# Reading a nanobody interface on a putative Se/S carrier protein

The surface this nanobody covers is a helix and a nearby strand, with their adjoining loops, on a putative Se/S carrier protein-like domain-containing protein from Bacillota. It mixes hydrophobic side chains, charges and exposed backbone. Every structure and binding change here is a computational prediction rather than an observation.

Target: MKYNYITFKSVSFAMKAESILKKKGMDYKTIPVPRSISSDCGISIRFKKEDYKEIEFLLKGVYEKIYLDLEIK

Starting nanobody: QVQLQESGGGLVQAGGSLRLSCAASERSSKIIVYGWFRQGPGKEREFAAAILVSLGITYYADSVKGRFTISRDNDKNTVYLQMNSLKPDDTAVYYCAANKVFVATGNGWDPEFGYWGQGTQVTVSS

Backbone model:
Amino acid sequence: MKYNYITFKSVSFAMKAESILKKKGMDYKTIPVPRSISSDCGISIRFKKEDYKEIEFLLKGVYEKIYLDLEIK
Amino acid sequence: QVQLQESGGGLVQAGGSLRLSCAASERSSKIIVYGWFRQGPGKEREFAAAILVSLGITYYADSVKGRFTISRDNDKNTVYLQMNSLKPDDTAVYYCAANKVFVATGNGWDPEFGYWGQGTQVTVSS
Repeated sequence: MKYNYITFKSVSFAMKAESILKKKGMDYKTIPVPRSISSDCGISIRFKKEDYKEIEFLLKGVYEKIYLDLEIK
Repeated sequence: QVQLQESGGGLVQAGGSLRLSCAASERSSKIIVYGWFRQGPGKEREFAAAILVSLGITYYADSVKGRFTISRDNDKNTVYLQMNSLKPDDTAVYYCAANKVFVATGNGWDPEFGYWGQGTQVTVSS
């Protein structure tokens, strides 16, 4: 299965990101960071690939990395 | 396994044009990103261009922006690099690269490409 994830440097950044996406009505899910991803924060956001450009723009300065098509066993 | 084969390199005069091609194996349907990298004499390999296949988003290094165009033929599993207004500084071995995951960072993007071609030489004479 392949999913798209957003990682953050801290819980503070993750909470800010969720607030922004919620206000914009974006379709997302807050989940633990998958084991295959190395991150300083254990919280990630999963989203639809077609929303990548808007999400990248909205979360500029907030996200650490955005992964597209990451395969999870 | 993804296998990549570059073609279209050669010798061209400054101001000229070349089109590089990168053929991917038929089992490359899981590829989300293709890139072109280059390594000039005495330099480290550097990013030139990338294309995010399903989204149609392209990225270019500042040094080639406006002169190079990356594109893809969905029917042939082929990626192209159209190089116009070539300069002697563009002389390099050009590598096609691919990956099954795309990673964006706050300062641009920093993907590790897992699949690489053998390279094709481009020489731009003055």

Numbering is sequential along each chain, not by an antibody scheme. At the start, the binder's CDR2 lies against the target's helix at Lys49 and Tyr52. CDR3 runs along the target's strand, making backbone hydrogen bonds with Ile66 and Leu68, and CDR1 touches its Leu68 and Asp69.

## Mutant 1

It would seem that Ser54 to Asp (CDR2), with Val103 to Ile and Phe113 to Gly (CDR3), leaves predicted affinity higher. A hydrogen bond to the target's Lys49 becomes a salt bridge, Ile103 covers target Lys65 and Tyr67 as valine did, and position 113 makes no lasting contact either way. Elsewhere, binder Tyr59 now touches and hydrogen-bonds to target Tyr52, and binder Asp110 pairs with target Lys65. No single edit can be credited, and all three carry forward.

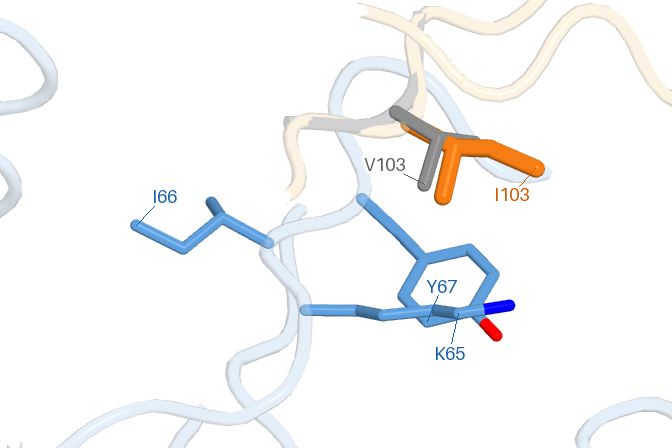
Val103 to Ile beside target Lys65, Ile66 and Tyr67, with the old side chain gray, the new one orange and target residues blue. Each close-up shows one of several predicted models, with close polar atoms joined by dashes; the description keeps to bonds found in a majority of the models.

## Mutant 2

Adding Phe102 to Leu in CDR3 should make predicted binding weaker. Leucine keeps the backbone hydrogen bond and side-chain contact with the target's Leu68, and even reaches its Tyr52, so the contacts don't explain the drop. Perhaps the broad ring fits this spot better. Phe102 stays.

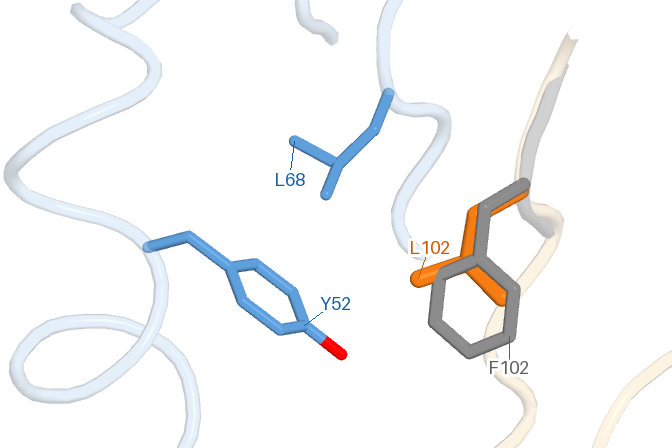
Phe102 to Leu, with target Tyr52 and Leu68.

## Mutant 3

Leu55 to Asp in CDR2 seems to diminish predicted affinity sharply. Leucine rests against the target's Tyr52, whereas the mutant cannot be placed reliably. A carboxylate probably pays to shed water beside that ring and gets little back. Leu55 stays.

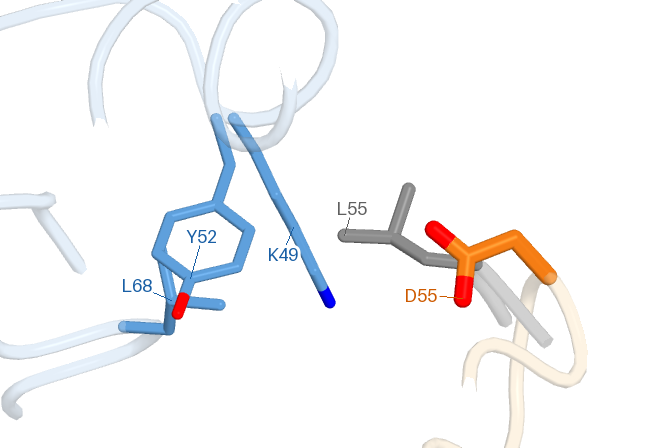
Leu55 to Asp laid onto the earlier design's pose, with target Lys49, Tyr52 and Leu68.

## Mutant 4

Binding after Lys30 to Tyr (CDR1), with Ile103 to Val and Asp110 to Tyr (CDR3), is predicted to be far worse than that of the best design so far. Position 30 still only grazes the target's Lys2, and valine keeps the contacts with its Lys65 and Tyr67. The visible loss is the salt bridge to Lys65, which neutral Tyr110 merely brushes. That may contribute, but it isn't isolated. All three edits are dropped.

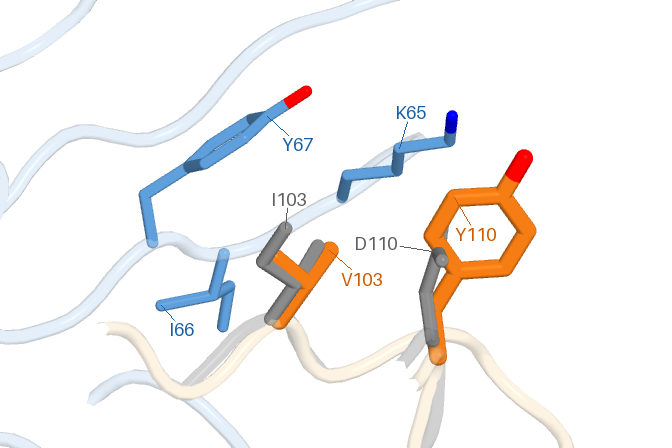
Ile103 to Val and Asp110 to Tyr, with target Lys65, Ile66 and Tyr67.

## Mutant 5

The binder bearing Val101 to Pro in CDR3 is predicted to underperform the best design so far by a wide margin. Valine sits against the target's Asp69 and Leu70, and with proline no dependable pose emerges. Proline restricts the backbone, which could upset the strand pairing that begins at the next residue. Val101 stays.

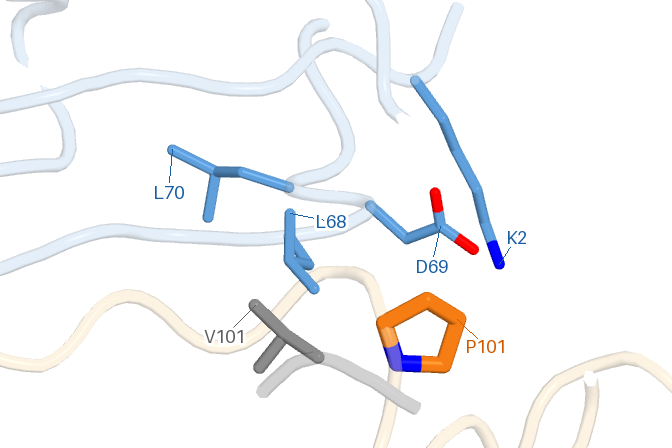
Val101 to Pro laid onto the earlier design's pose, with target Lys2, Leu68, Asp69 and Leu70.

## Mutant 6

The variant with Ile32 to Leu (CDR1), Leu55 to Ile and Ile57 to Val (CDR2), and Thr105 to Ile (CDR3) will presumably show much weaker modelled binding than the best design so far. Positions 32, 55 and 105 keep their partners, but the shorter Val57 loses the target's Tyr52 and Lys53. Reach toward the helix may matter, though any of these shape changes could share the blame. None is kept.

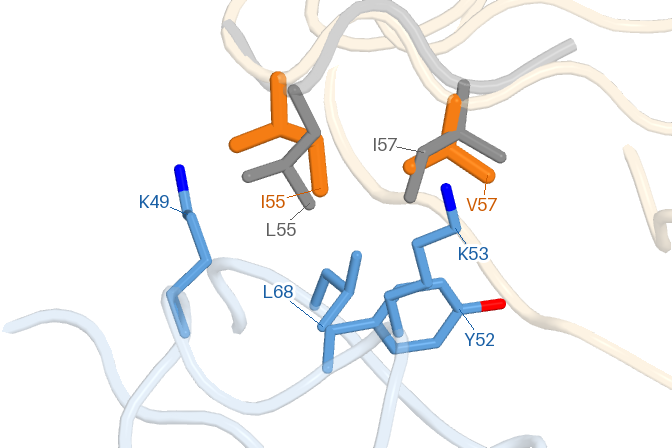
Leu55 to Ile and Ile57 to Val, with target Lys49, Tyr52, Lys53 and Leu68.

## Mutant 7

It would seem that Ala104 to Leu in CDR3 leaves predicted affinity higher. Alanine touches the target's Tyr52, while leucine extends to its Glu56 and Tyr63 and keeps the backbone hydrogen bond with Ile66. The larger hydrophobic group probably fills space between helix and strand. The gain comes even though binder Ile103 and Asp110 lose their contacts with target Lys65, so that salt bridge looks dispensable here. Leu104 carries forward.

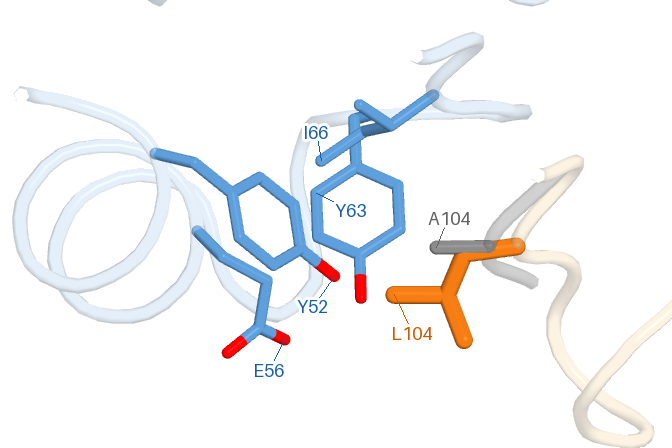
Ala104 to Leu, with target Tyr52, Glu56, Tyr63 and Ile66.

## Mutant 8

Adding Tyr59 to Gln (CDR2), with Phe102 to His and Ile103 to Tyr (CDR3), should make predicted binding much weaker. The original residues engage the target's Tyr52, Leu68 and Tyr67, respectively, and the mutant has no trustworthy pose. Altering the helix and strand contacts together may be too much, but the cause can't be assigned. The edits are discarded.

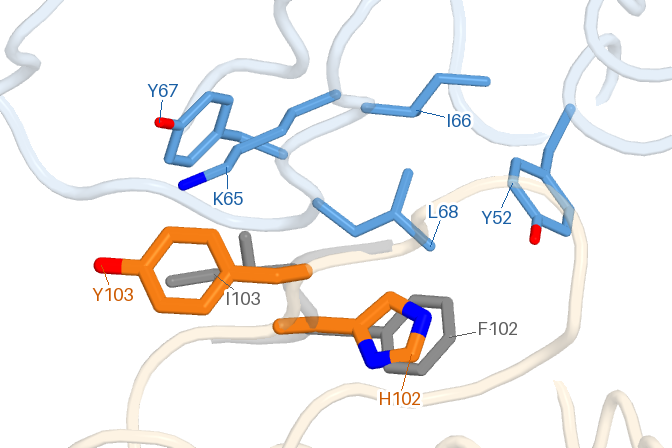
Phe102 to His and Ile103 to Tyr, with target Tyr52, Lys65, Ile66, Tyr67 and Leu68.

## Mutant 9

Leu104 to Gln in CDR3 seems to diminish predicted affinity greatly. Leucine's contacts with the target's Glu56, Tyr63 and Ile66 give way to hydrogen bonds with the backbone of its Leu68 and Glu71, and binder Leu52 leaves target Tyr52. The loop appears to slide along the strand, plausibly because a polar amide suits leucine's niche poorly. Leu104 stays.

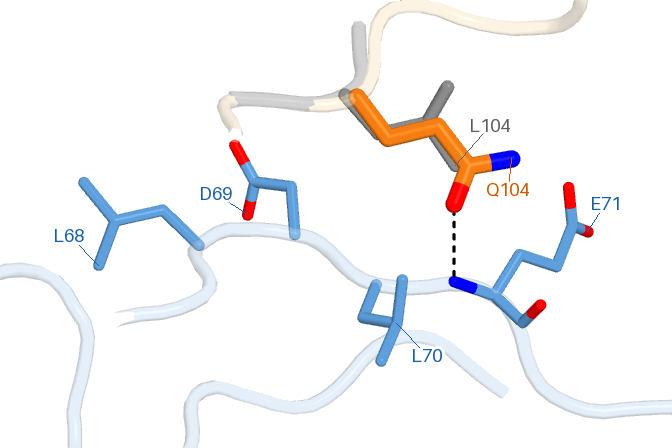
Leu104 to Gln, with the old binder laid onto the new pose beside target Leu68, Asp69, Leu70 and Glu71.

## Mutant 10

Binding after Ile32 to His (CDR1), Ile57 to Phe (CDR2), and Lys100 to Phe and Leu104 to Trp (CDR3) is computed to be far worse than that of the best design so far. Ile32 meets the target's Leu68 and Asp69, Ile57 and Leu104 reach its helix, and Lys100 only skims the surface. With rings at all these sites the placement is uncertain, so crowding is just a guess. Nothing is kept.

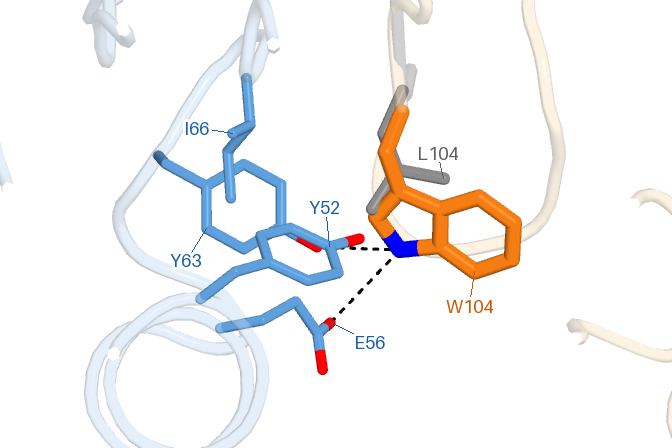
Leu104 to Trp, with target Tyr52, Glu56, Tyr63 and Ile66.

## Mutant 11

The binder bearing Lys30 to Ser (CDR1), with Phe102 to Val, Ile103 to Arg and Thr105 to Tyr (CDR3), is expected to underperform the best design so far badly. The CDR3 originals lie against the target's Leu68, Tyr67 and Lys65, and no convincing complex results. Losing the ring, or putting arginine near target Lys65, could each hurt. The set is dropped.

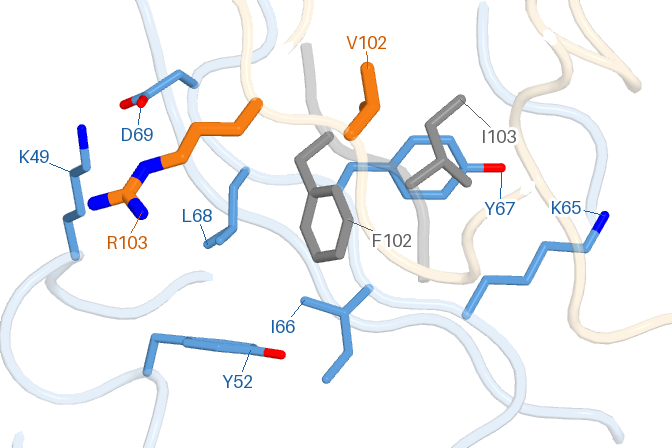
Phe102 to Val and Ile103 to Arg, with target Lys49, Tyr52 and Lys65 through Asp69.

## Mutant 12

The variant with Ile32 to Val (CDR1), plus Phe102 to Ile and Ile103 to Phe (CDR3), will presumably show far weaker predicted binding than the best design so far. The original residues cover the target's Tyr67 through Asp69, and the mutant's pose is unreliable. Neighbors on a strand point opposite ways, so exchanging the side chains at 102 and 103 likely changes the fit despite preserving hydrophobicity. These edits are set aside.

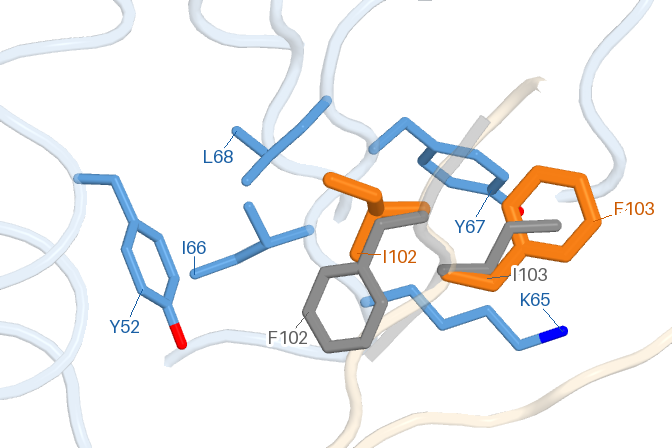
Phe102 to Ile and Ile103 to Phe, with target Tyr52 and Lys65 through Leu68.

## Mutant 13

It would seem that Ser28 to Leu, Lys30 to Ser, Ile32 to Ala and Tyr34 to Met, all around CDR1, leave predicted affinity higher. Ala32 keeps the target's Asp69 but gives up its Leu68. Position 30 still just brushes target Lys2, and 28 and 34 have no persistent contact. Meanwhile, binder Leu104 gains side-chain contact with target Ile66. Perhaps a trimmer CDR1 lets CDR3 settle, though no edit is isolated. All four carry forward.

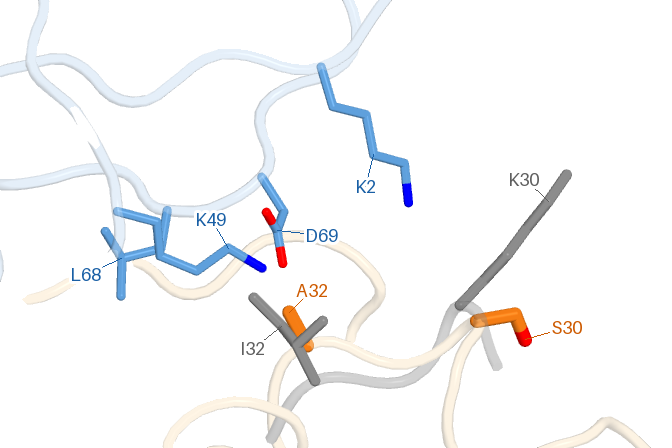
Ile32 to Ala and Lys30 to Ser, with target Lys2, Lys49, Leu68 and Asp69.

## Mutant 14

Adding Phe102 to Leu, Ile103 to Leu and Leu104 to Val in CDR3 should make modelled binding much weaker. The backbone bonds survive, and Leu103 adds the target's Lys65 to its Tyr67 contact. But where Leu104 touches target Tyr52, Glu56, Tyr63 and Ile66, valine's side chain reaches only Tyr63. Binder Ile57 also loses target Tyr52, and Thr105 loses target Lys65. An underfilled niche probably compounds the cost of Leu102 in mutant 2. None is kept.

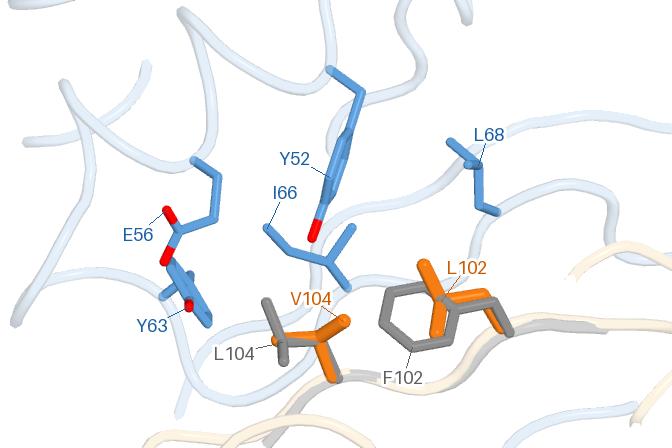
Leu104 to Val and Phe102 to Leu, with target Tyr52, Glu56, Tyr63, Ile66 and Leu68.

## Mutant 15

Leu52 to Pro in CDR2 seems to diminish predicted affinity substantially. Proline loses leucine's contact with the target's Tyr52, and the effects spread: binder Ala32, Asp54 and Leu104 lose target Asp69, Lys49 and Tyr63, respectively. New contacts with target Leu68 and Lys65, including the restored Asp110 salt bridge, don't compensate. Proline likely distorts the loop and shifts the binder. Leu52 stays.

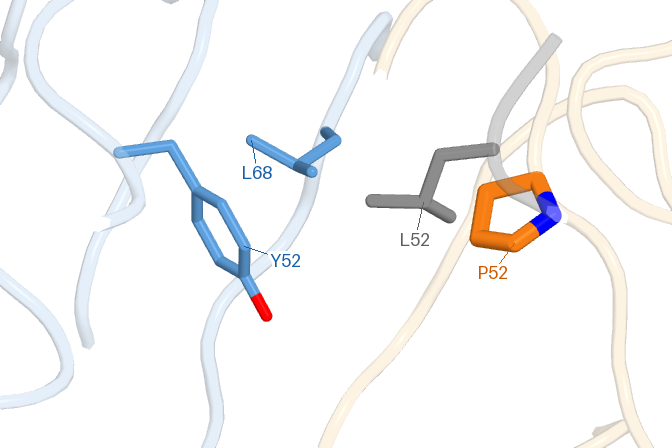
Leu52 to Pro, with target Tyr52 and Leu68.

## Mutant 16

Binding after Leu55 to Ser (CDR2), with Ile103 to Val and Gly106 to Asp (CDR3), is predicted to be worse than that of the best design so far. Serine loses the target's Lys49 and Tyr52, valine keeps its Tyr67, and Asp106 only grazes its Lys9 and Glu64. Binder Leu104 also loses side-chain contact with target Ile66. Reduced hydrophobic cover at 55 is a plausible cause, consistent with mutant 3. The edits are dropped.

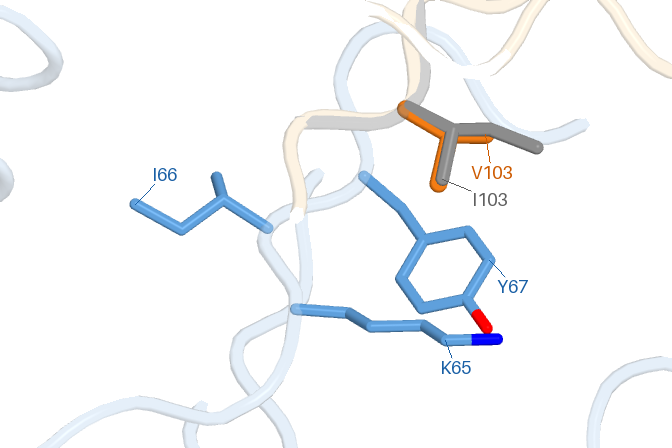
Ile103 to Val, with target Lys65, Ile66 and Tyr67.

## Mutant 17

The binder bearing Ser30 to Lys and Ile31 to Phe (CDR1), with Asp54 to Ser (CDR2), is predicted to perform like the best design so far. Positions 30 and 31 remain marginal to the interface, and the salt bridge to the target's Lys49 reverts to a hydrogen bond. Unless the edits offset one another, a neutral polar partner serves this lysine about as well. The design is left unchanged.

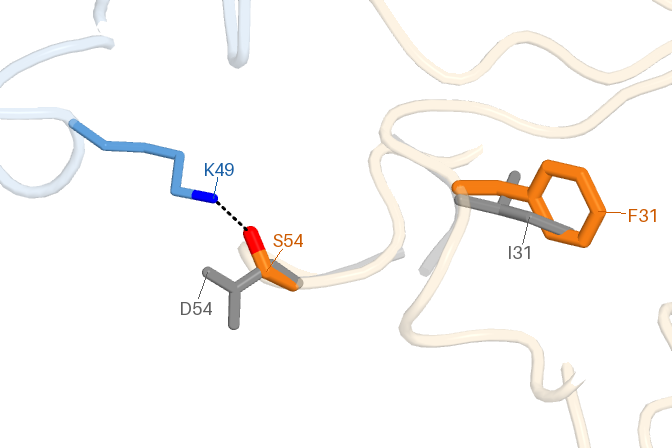
Asp54 to Ser and Ile31 to Phe, with target Lys49.

## Mutant 18

The variant with Leu55 to Gln and Ile57 to Leu (CDR2), plus Phe102 to Tyr (CDR3), will presumably show much weaker computed binding than the best design so far. Gln55 trades contact with the target's Lys49 and Tyr52 for a hydrogen bond to the Lys49 backbone. Leu57 loses target Lys53, and binder Tyr59 loses its hydrogen bond to target Tyr52. Tyr102 keeps phenylalanine's contacts, so the visible damage is along the helix. None is kept.

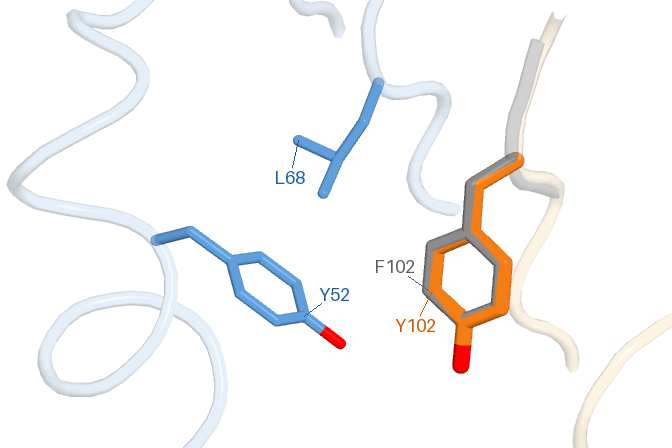
Phe102 to Tyr, with target Tyr52 and Leu68.

## The resulting design and the target's preferences

The best design overall is mutant 13, which includes the edits of mutants 1 and 7. It is predicted to bind far better than the start, with a confidently modelled interface.

Final nanobody: QVQLQESGGGLVQAGGSLRLSCAASERLSSIAVMGWFRQGPGKEREFAAAILVDLGITYYADSVKGRFTISRDNDKNTVYLQMNSLKPDDTAVYYCAANKVFILTGNGWDPEGGYWGQGTQVTVSS

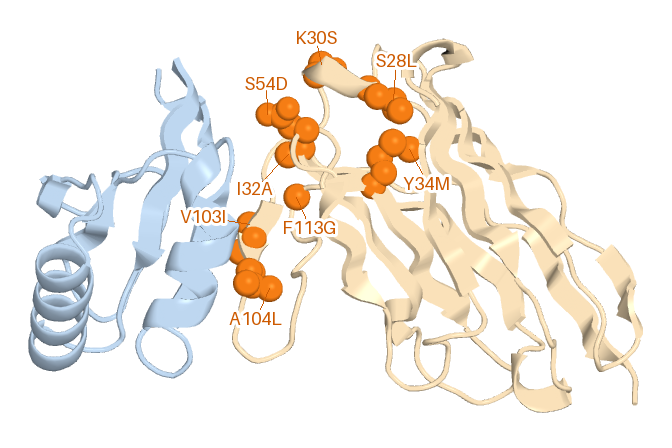
The whole final complex, with the target pale blue, the binder pale orange and side chains that differ from the start as orange spheres.

Along the target's strand, the predictions favor a CDR3 that pairs its backbone with Ile66 and Leu68 and supplies well-shaped hydrophobic side chains: Val101 against Tyr67, Asp69 and Leu70, Phe102 against Leu68, and Ile103 against Tyr67. Leucine at binder position 104, reaching target Tyr52, Glu56, Tyr63 and Ile66, is the only gain traced to a single edit.

On the helix, they favor surrounding target Tyr52 with the binder's Leu52, Leu55 and Ile57, plus a hydrogen bond from Tyr59. Target Lys49 appears to accept either Asp or Ser at binder position 54, and a small residue at 32 suffices beside target Asp69.

The predictions argue against proline at binder positions 52 and 101, polar replacements at 55 and 104, and giving up the ring at 102. On this surface, an added hydrogen bond or salt bridge does not seem to repay a lost hydrophobic fit.